# Nanobody designs against a DUF4926 domain-containing protein

Target, a DUF4926 domain-containing protein from Eubacteriales: MYYKQVMLYAVRTPCGEDVIEGEFVGVRTKSGNEYYGILYDVGSEELKVVVVTDSDKEVSIKYSDIESLSPESKDF

Starting nanobody and first template, numbered sequentially: QVQLVETGGGLVQAGGSLRLSCATSGFKVKYLNMGWYRQAPGKERELVASITLRGITNYADSVKGRFTISRDNAKNTISLEMNSLKPDDTAVYYCNIVSYYYDYSENWGQGTQVTVSS

Folding the sequences together gives this model.
């Protein structure tokens, strides 16, 4: 086994956790909405979540509206 | 329901080539980090190639320059092109989601056998 450099896109939460693009996540918004899906297209002011694996439904969420964001395992 | 079906394995002489294919269902590969793993008898399964949703690839040192991972979002498939095969590449090859937080051990398919003779 060797150490290797990897290049990943991620969003850093206020408590210092890096949440990696392409992972399943749970997002709770300050407005009271909850989303479970795949973290997609991490941007400078917002991110996207793909809500279901068989859907093209993408939800854009501004960082300012996020109450919590955490990695979740896919429950198949 | 997630399903992963590996094909394209076989018996090949050293120096030969094979192309593996991974048919997926229950998720879209365009949104996920995906990888090819291999497991030889008596050894642990190891990641040999990965591709991020943004198309960034990574390879184990033992296969770098010889193997190429690719993704076809329209067909919902991941492929592994293997060139300059060596006897040490003999293993069952599997595809799966690559996660930096979780082990998706319940998703493994049956794999496809690659046997490289000298």
């Amino acid at each position: 086994m060797y150490y290797k450099q990897v290049m990943l896109y991620a969003v850093r939460t206020p408590c210092g956790e890096d949440v990696i693009e392409g992972e399943f996540v749970g997002v709770r918004t300050k407005s009271g909405n909850e989303y479970y899906g795949i973290l997609y297209d991490v941007g400078s002011e917002e991110l996207k979540v793909v809500v279901v694996t068989d859907s093209d439904k993408e939800v854009s969420i501004k960082y300012s509206d996020i109450e919590s964001l955490s990695p979740e395992s896919k429950d198949f | 329901q997630v399903q992963l079906v590996e094909t394209g394995g076989g018996l090949v002489q050293a120096g030969g080539s094979l192309r593996l294919s991974c048919a997926t269902s229950g998720f879209k590969v365009k949104y996920l980090n995906m990888g090819w793993y291999r497991q030889a008898p008596g050894k642990e399964r190891e990641l040999v190639a990965s591709i991020t949703l943004r198309g960034i690839t990574n390879y184990a040192d033992s296969v770098k320059g010889r193997f190429t991972i690719s993704r076809d979002n329209a067909k919902n498939t991941i492929s592994l092109e293997m060139n300059s095969l060596k006897p040490d590449d003999t293993a069952v090859y599997y595809c799966n989601i690559v996660s930096y937080y979780y082990d998706y051990s319940e998703n493994w398919g049956q794999g496809t056998q690659v046997t490289v003779s000298s």

All structures and effects on binding were computed predictions, not measurements.

## 1. L32E

Leu32 in CDR1 rested against the target's Phe24 and Ile38. As modeled, L32E appeared to impair binding severely. No reliable complex emerged, probably because a carboxylate was ill suited to this hydrophobic patch.

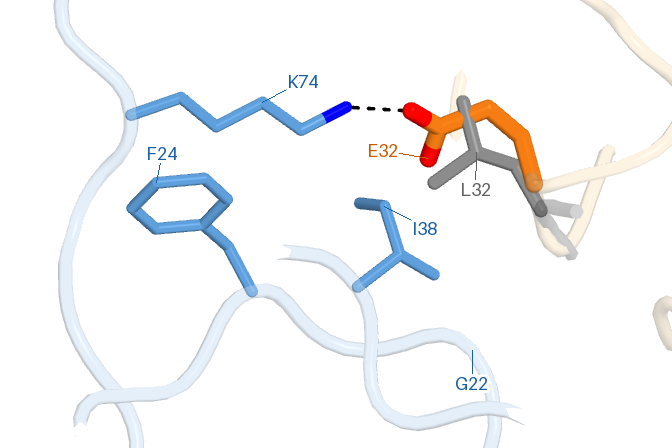
L32E, with the old side chain gray, the new one orange, and target residues including Phe24 and Ile38 blue. Throughout, dashed lines are the polar contacts of just the one model drawn; the text counts only contacts that most of the models share.

## 2. L53F/Y100E/Y102R

Leu53 in CDR2 touched the target's Glu21 and Tyr40. In CDR3, Tyr100 met target Leu8, Ile20 and Glu23, and Tyr102 lay along target Pro71 to Ser73. Predicted binding moved sharply downward from the template. The nanobody could not be placed with certainty, and no single edit could be blamed.

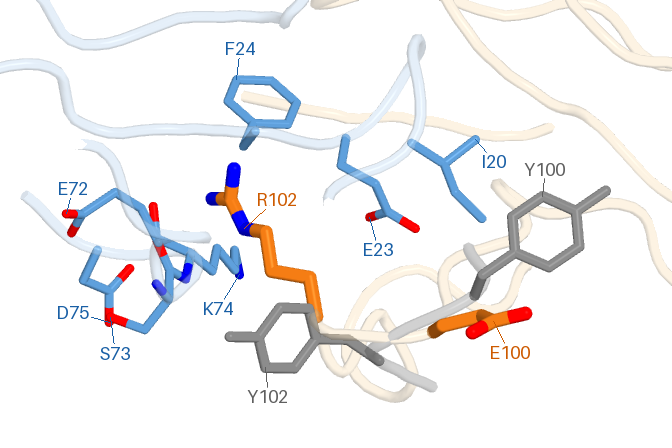
Y100E and Y102R near target Ile20, Glu23 and Glu72.

## 3. F27L

Phe27 in CDR1 had no lasting contact with the target. With F27L in the sequence, predicted affinity was higher. Leu27 reached target Phe76, suggesting that the smaller, more flexible hydrophobe fitted this edge better. This design became the template.

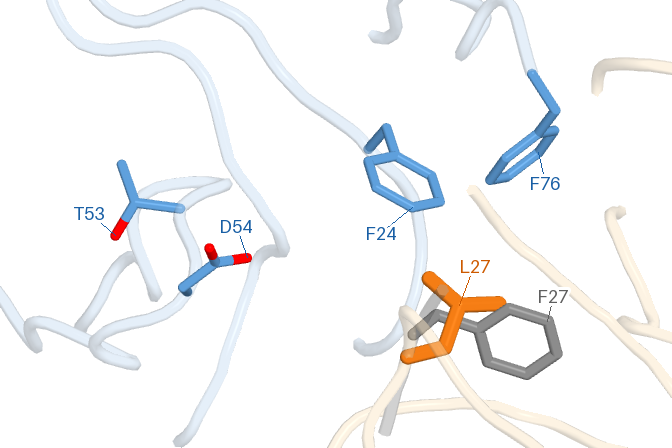
F27L near target Phe24 and Phe76.

## 4. N58Q/Y101N

Asn58 in CDR2 hydrogen-bonded to the backbone of target Gln5. Tyr101 bonded to the backbone of target Asp18 and Ile20 and leaned on Glu23 and Pro71. Under these edits, computed affinity went down. Both replacements kept those partners, but binder Leu32 left its hydrophobic patch and binder Tyr104 lost a bond to target Lys74. The cost may have come from these distant changes.

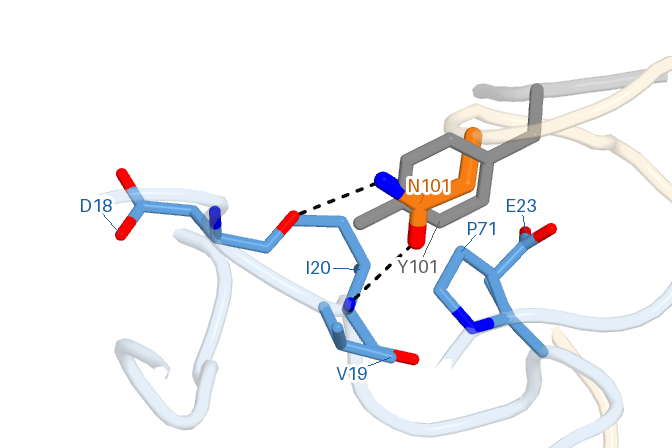
Y101N near target Asp18, Ile20, Glu23 and Pro71.

## 5. L27Y/T52L/Y100A

Leu27 touched target Phe76, and Thr52 in CDR2 grazed target Met7 and Leu8. Tyr100 covered target Leu8 and Ile20 while its backbone bonded to Glu23. The modeled combination appeared to weaken binding. Tyr27 spread across target Phe24, Ile38, Val52, Lys74 and Phe76, and Leu52 only brushed Leu8. Ala100 kept just the backbone bond, and binder Leu32, Arg54 and Ile56 also lost contacts. These losses may have outweighed the tyrosine's wider reach.

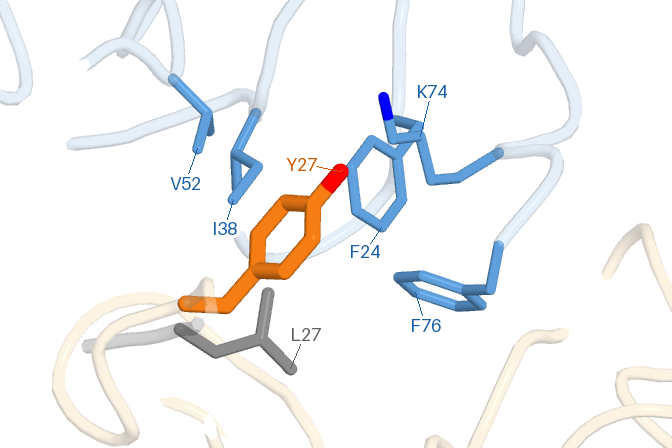
L27Y among target Phe24, Ile38, Val52, Lys74 and Phe76.

## 6. L53F

Leu53 lay against target Glu21 and Tyr40. Per the model, binding after L53F alone moved far below the template's. Phe53 kept both partners, but binder Ile56 and Asn58 lost their hold on target Met7 and Gln5. The bulky ring may have displaced CDR2, and could have contributed to the result of design 2.

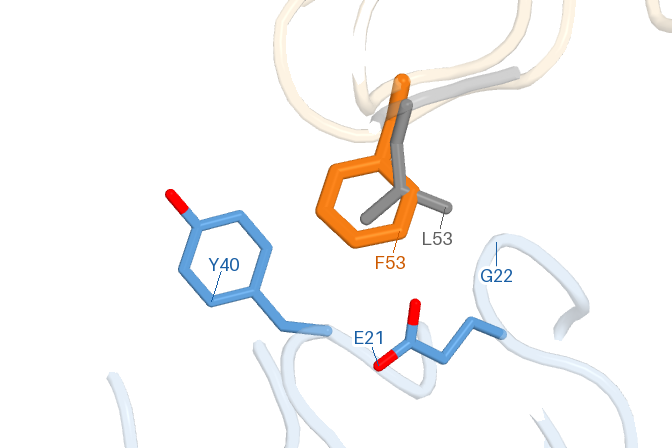
L53F beside target Glu21, Gly22 and Tyr40.

## 7. G26P/L53N

Gly26 in CDR1 had no regular target partner, while Leu53 touched target Glu21 and Tyr40. Once both edits were in, expected affinity was higher. Asn53 hydrogen-bonded to Glu21, Pro26 stayed out of contact, and binder Leu27 let go of target Phe76. A small amide plausibly suited the carboxylate, and proline may have stiffened CDR1, but neither was tested alone. The pair was carried into the template.

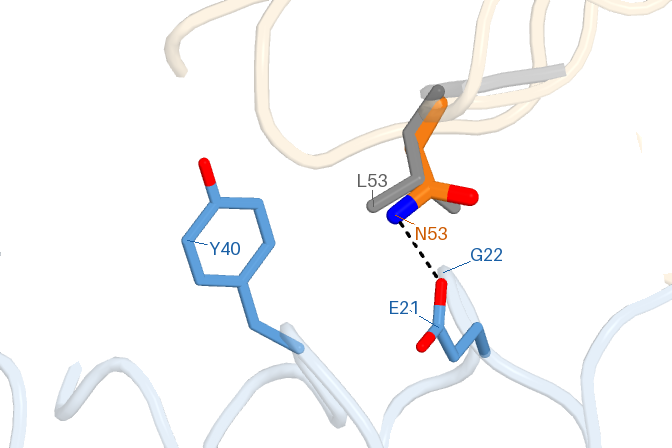
L53N beside target Glu21, Gly22 and Tyr40.

## 8. L32Y

Leu32 sat against target Phe24 and Ile38. Under L32Y, predicted affinity fell. Tyr32 kept both neighbors, while binder Tyr31 lost packing against target Glu58 and binder Arg54 gained a salt bridge to target Asp41. The contacts gave no clear explanation, though together with L32E the result suggested a preference for a compact hydrophobe.

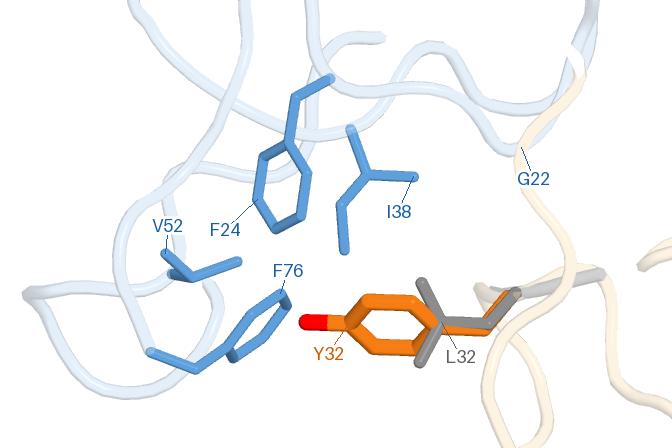
L32Y near target Phe24, Ile38 and Val52.

## 9. Y31A/N58Q

Tyr31 in CDR1 covered target Ile38, Tyr40, Val50 and Asp56 and hydrogen-bonded to Glu58. Asn58 skimmed target Lys4 to Val6. In the model, these edits appeared to reduce binding. Ala31 retained only the hydrophobic neighbors, and Gln58 bonded to the backbone of target Gln5. A methyl group probably filled the patch less well than a ring, although N58Q, shared with design 4, could also have mattered.

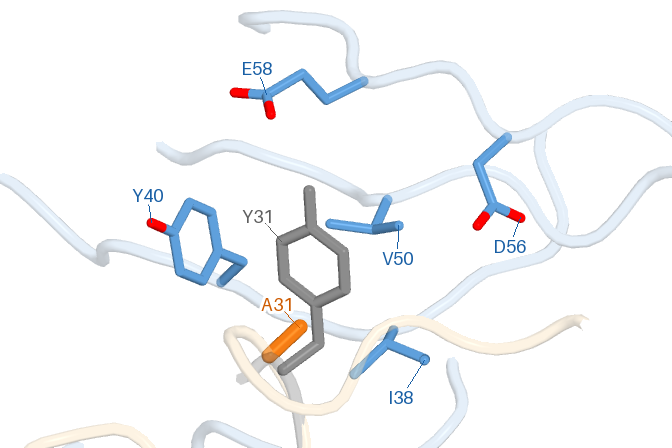
Y31A near target Ile38, Tyr40, Val50 and Glu58.

## 10. R54M/N107M

Arg54 in CDR2 lay on target Tyr9, formed a salt bridge with Glu21 and bonded to the backbone of Val42. Asn107 in CDR3 touched target Phe76. Predicted binding moved steeply downward. The methionines kept the Tyr9 and Phe76 contacts, but the arginine's polar interactions vanished, as did binder Asn53's bond to Glu21. Losing the positive charge beside an acidic site was the likelier cause.

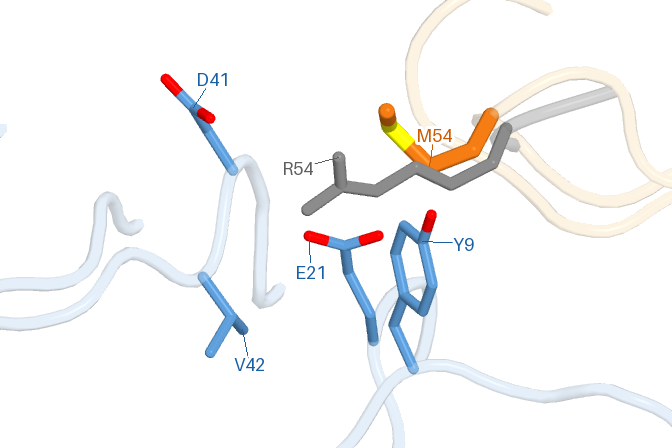
R54M near target Tyr9, Glu21, Asp41 and Val42.

## 11. E106D

Glu106 in CDR3 made no persistent target contact. With E106D in place, computed affinity was essentially unchanged. Asp106 also stayed clear of the target, so shortening the acid presumably mattered little. The template kept Glu106.

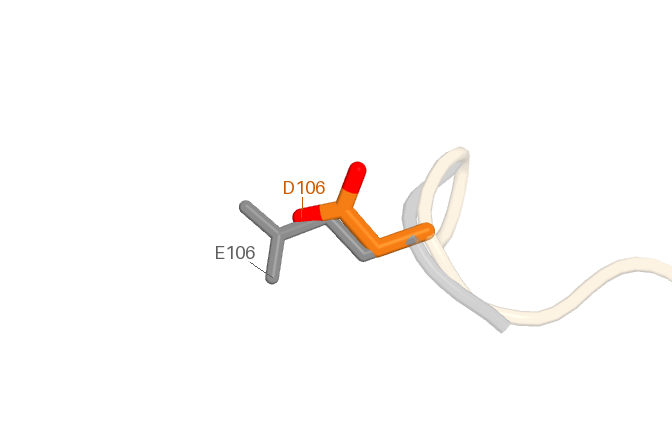
E106D, with no target residue close enough to draw.

## 12. Y31K/Y101K/Y102W

Tyr31 covered the target patch around Ile38 and Tyr40, Tyr101 met target Asp18, Ile20, Glu23 and Pro71, and Tyr102 followed target Pro71 to Ser73. Under these edits, predicted affinity dropped drastically. No dependable binding arrangement was found. Replacing interface rings with lysines may have removed too much packing, but the edits could not be separated.

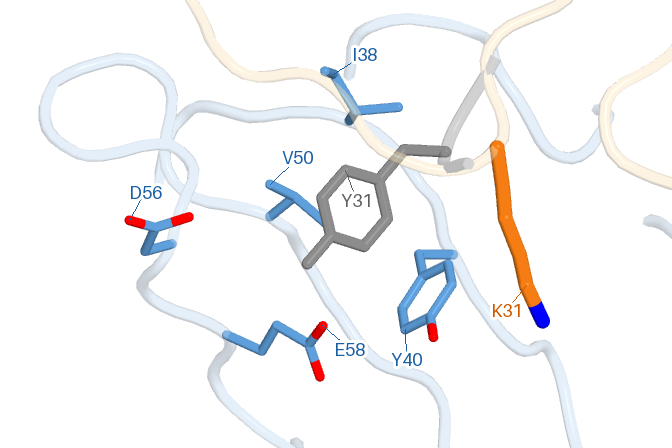
Y31K near target Ile38, Tyr40, Val50 and Glu58.

## 13. K28N

Lys28 in CDR1 formed a salt bridge with target Asp56. As modeled, K28N appeared to leave binding about the same. Asn28 only grazed Asp56, suggesting that this ion pair contributed little, perhaps because water competed for it. Lys28 stayed in the template.

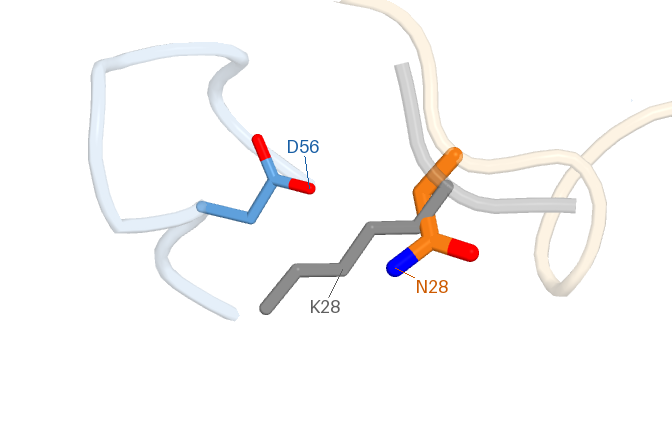
K28N beside target Asp56.

## 14. I56L

Ile56 in CDR2 touched target Met7 and Tyr9. Per the model, binding after I56L moved neither clearly up nor down. Leu56 kept Met7 but lost Tyr9, so the exact branching seemed unimportant. The edit was not carried forward.

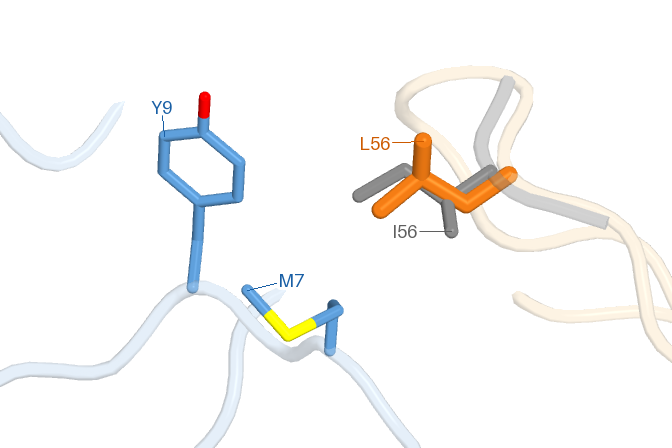
I56L beside target Met7 and Tyr9.

## 15. R54V

Arg54 engaged target Tyr9, Glu21 and the Val42 backbone. Once R54V was in the sequence, predicted affinity was much lower. Valine kept only Tyr9, and binder Asn53 again lost its bond to Glu21. This isolated edit echoed design 10 and suggested that hydrophobic contact could not replace arginine's charge and hydrogen bonds.

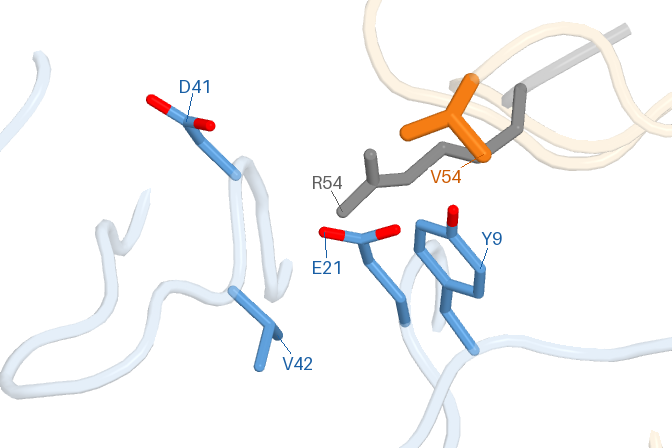
R54V near target Tyr9, Glu21, Asp41 and Val42.

## 16. Y31F/Y100R/S105G

Tyr31 covered target Ile38, Tyr40, Val50 and Asp56 and bonded to Glu58. Tyr100 touched target Leu8, Ile20 and Glu23, while Ser105 in CDR3 had no stable partner. Under these edits, computed affinity went up.

Phe31 kept the hydrophobic contacts, Arg100 kept only the backbone bond to Glu23, and Gly105 remained free. The nanobody shifted: its Val2 and Thr57 made backbone bonds to target Asp75 and Lys4, while its Ile56 left target Met7 and Tyr9. Arginine may have suited the acidic surroundings and glycine may have let CDR3 resettle, but no edit could be credited alone. This design became the template.

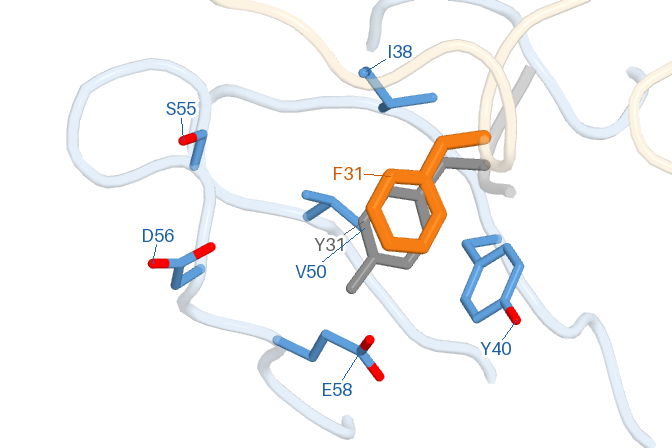
Y31F near target Ile38, Tyr40, Val50 and Glu58.

## 17. L27D/T57R

Leu27 now rested on target Phe24 and Val52, and the backbone of Thr57 in CDR2 bonded to target Lys4. The modeled pair appeared to impair binding. Asp27 lost steady contact, and Arg57 merely brushed Lys4. An acid facing hydrophobes, or a positive charge near a lysine, could each have been responsible.

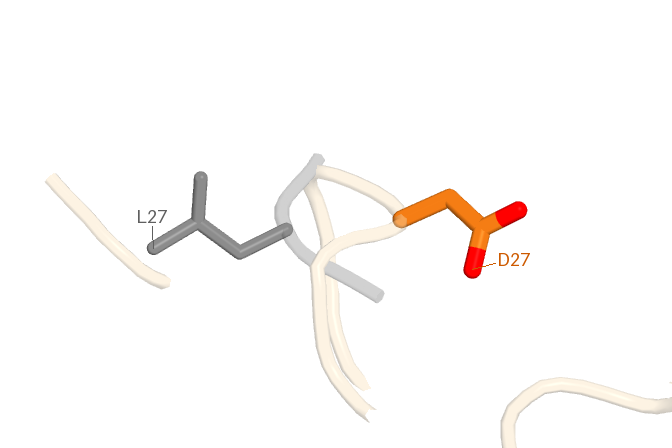
L27D, with the old binder laid onto the new pose and no target residue close enough to draw.

## 18. F31S/Y101R/Y102F

Phe31 covered target Ile38, Tyr40 and Val50. Tyr101 bonded to target Glu17 and touched Glu23 and Pro71, while Tyr102 met target Phe24 and Lys74 and bonded to Asp75. Predicted binding moved far downward from the template. Arg101 formed salt bridges with Glu17 and Glu23, but Ser31 lost Ile38 and Phe102 kept only Phe24. Binder Ser99 and Arg100 also lost their bonds to Glu23. The new ion pairs apparently could not offset these losses.

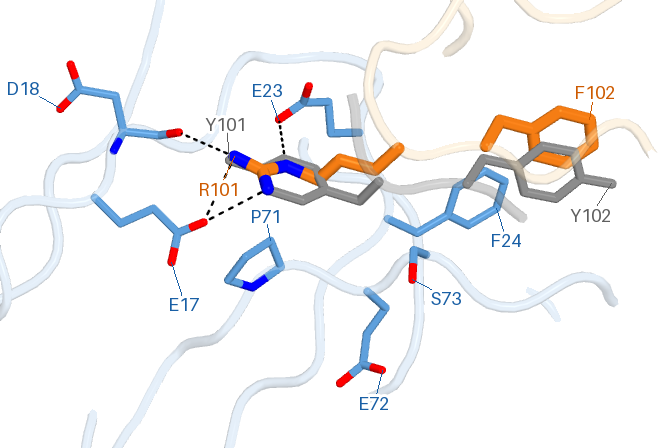
Y101R and Y102F near target Glu17, Glu23, Phe24 and Pro71.

## 19. N53K/Y102H

Asn53 bonded to target Glu21, and Tyr102 engaged target Phe24, Lys74 and Asp75. With both edits in, expected affinity was far lower. The model settled on no trustworthy complex. Lysine may have been too long despite its complementary charge, or histidine too short to reach Asp75.

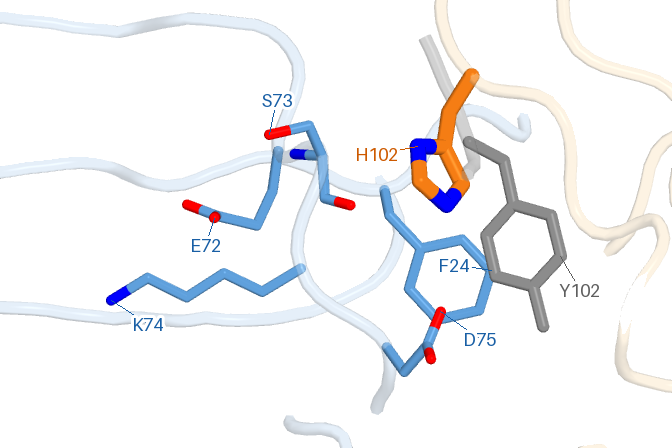
Y102H near target Phe24, Lys74 and Asp75.

## The final design and what the predictions favored

Design 16 was the best overall, carrying G26P/F27L/Y31F/L53N/Y100R/S105G. Its predicted binding was far better than the starting nanobody's, with a confidently modeled interface.

Final sequence: QVQLVETGGGLVQAGGSLRLSCATSPLKVKFLNMGWYRQAPGKERELVASITNRGITNYADSVKGRFTISRDNAKNTISLEMNSLKPDDTAVYYCNIVSRYYDYGENWGQGTQVTVSS

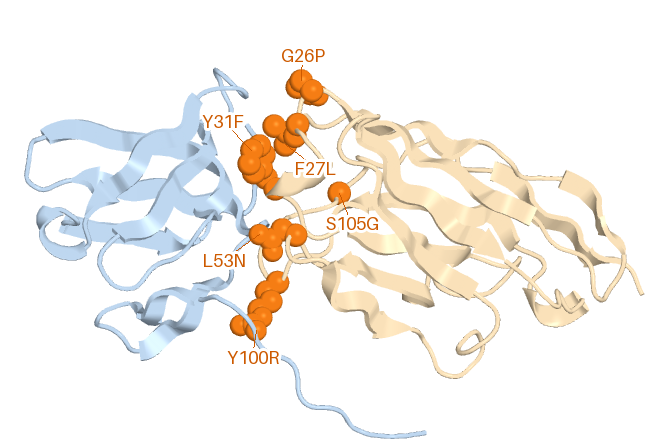
The final complex, with the target pale blue, the binder pale orange and the side chains that differ from the start as orange spheres.

In CDR1, the predictions favored hydrophobic side chains: leucines at 27 and 32 and an aromatic ring at 31, covering target Phe24, Ile38, Tyr40, Val50 and Val52. In CDR2, they favored arginine at 54 against target Glu21 and Asp41, supported by a compact residue such as asparagine at 53.

In CDR3, they favored keeping Ser99 and the backbone of residue 100 bonded to target Glu23, with tyrosines at 101 and 102 supplying both packing and hydrogen bonds. Every design replacing either tyrosine fared worse, though always alongside other edits. Binder positions 28, 56 and 106 tolerated the edits tried.

The clearest things to avoid, by these predictions, were an acid or a large ring at binder position 32, phenylalanine at 53, and trading Arg54 for a hydrophobe.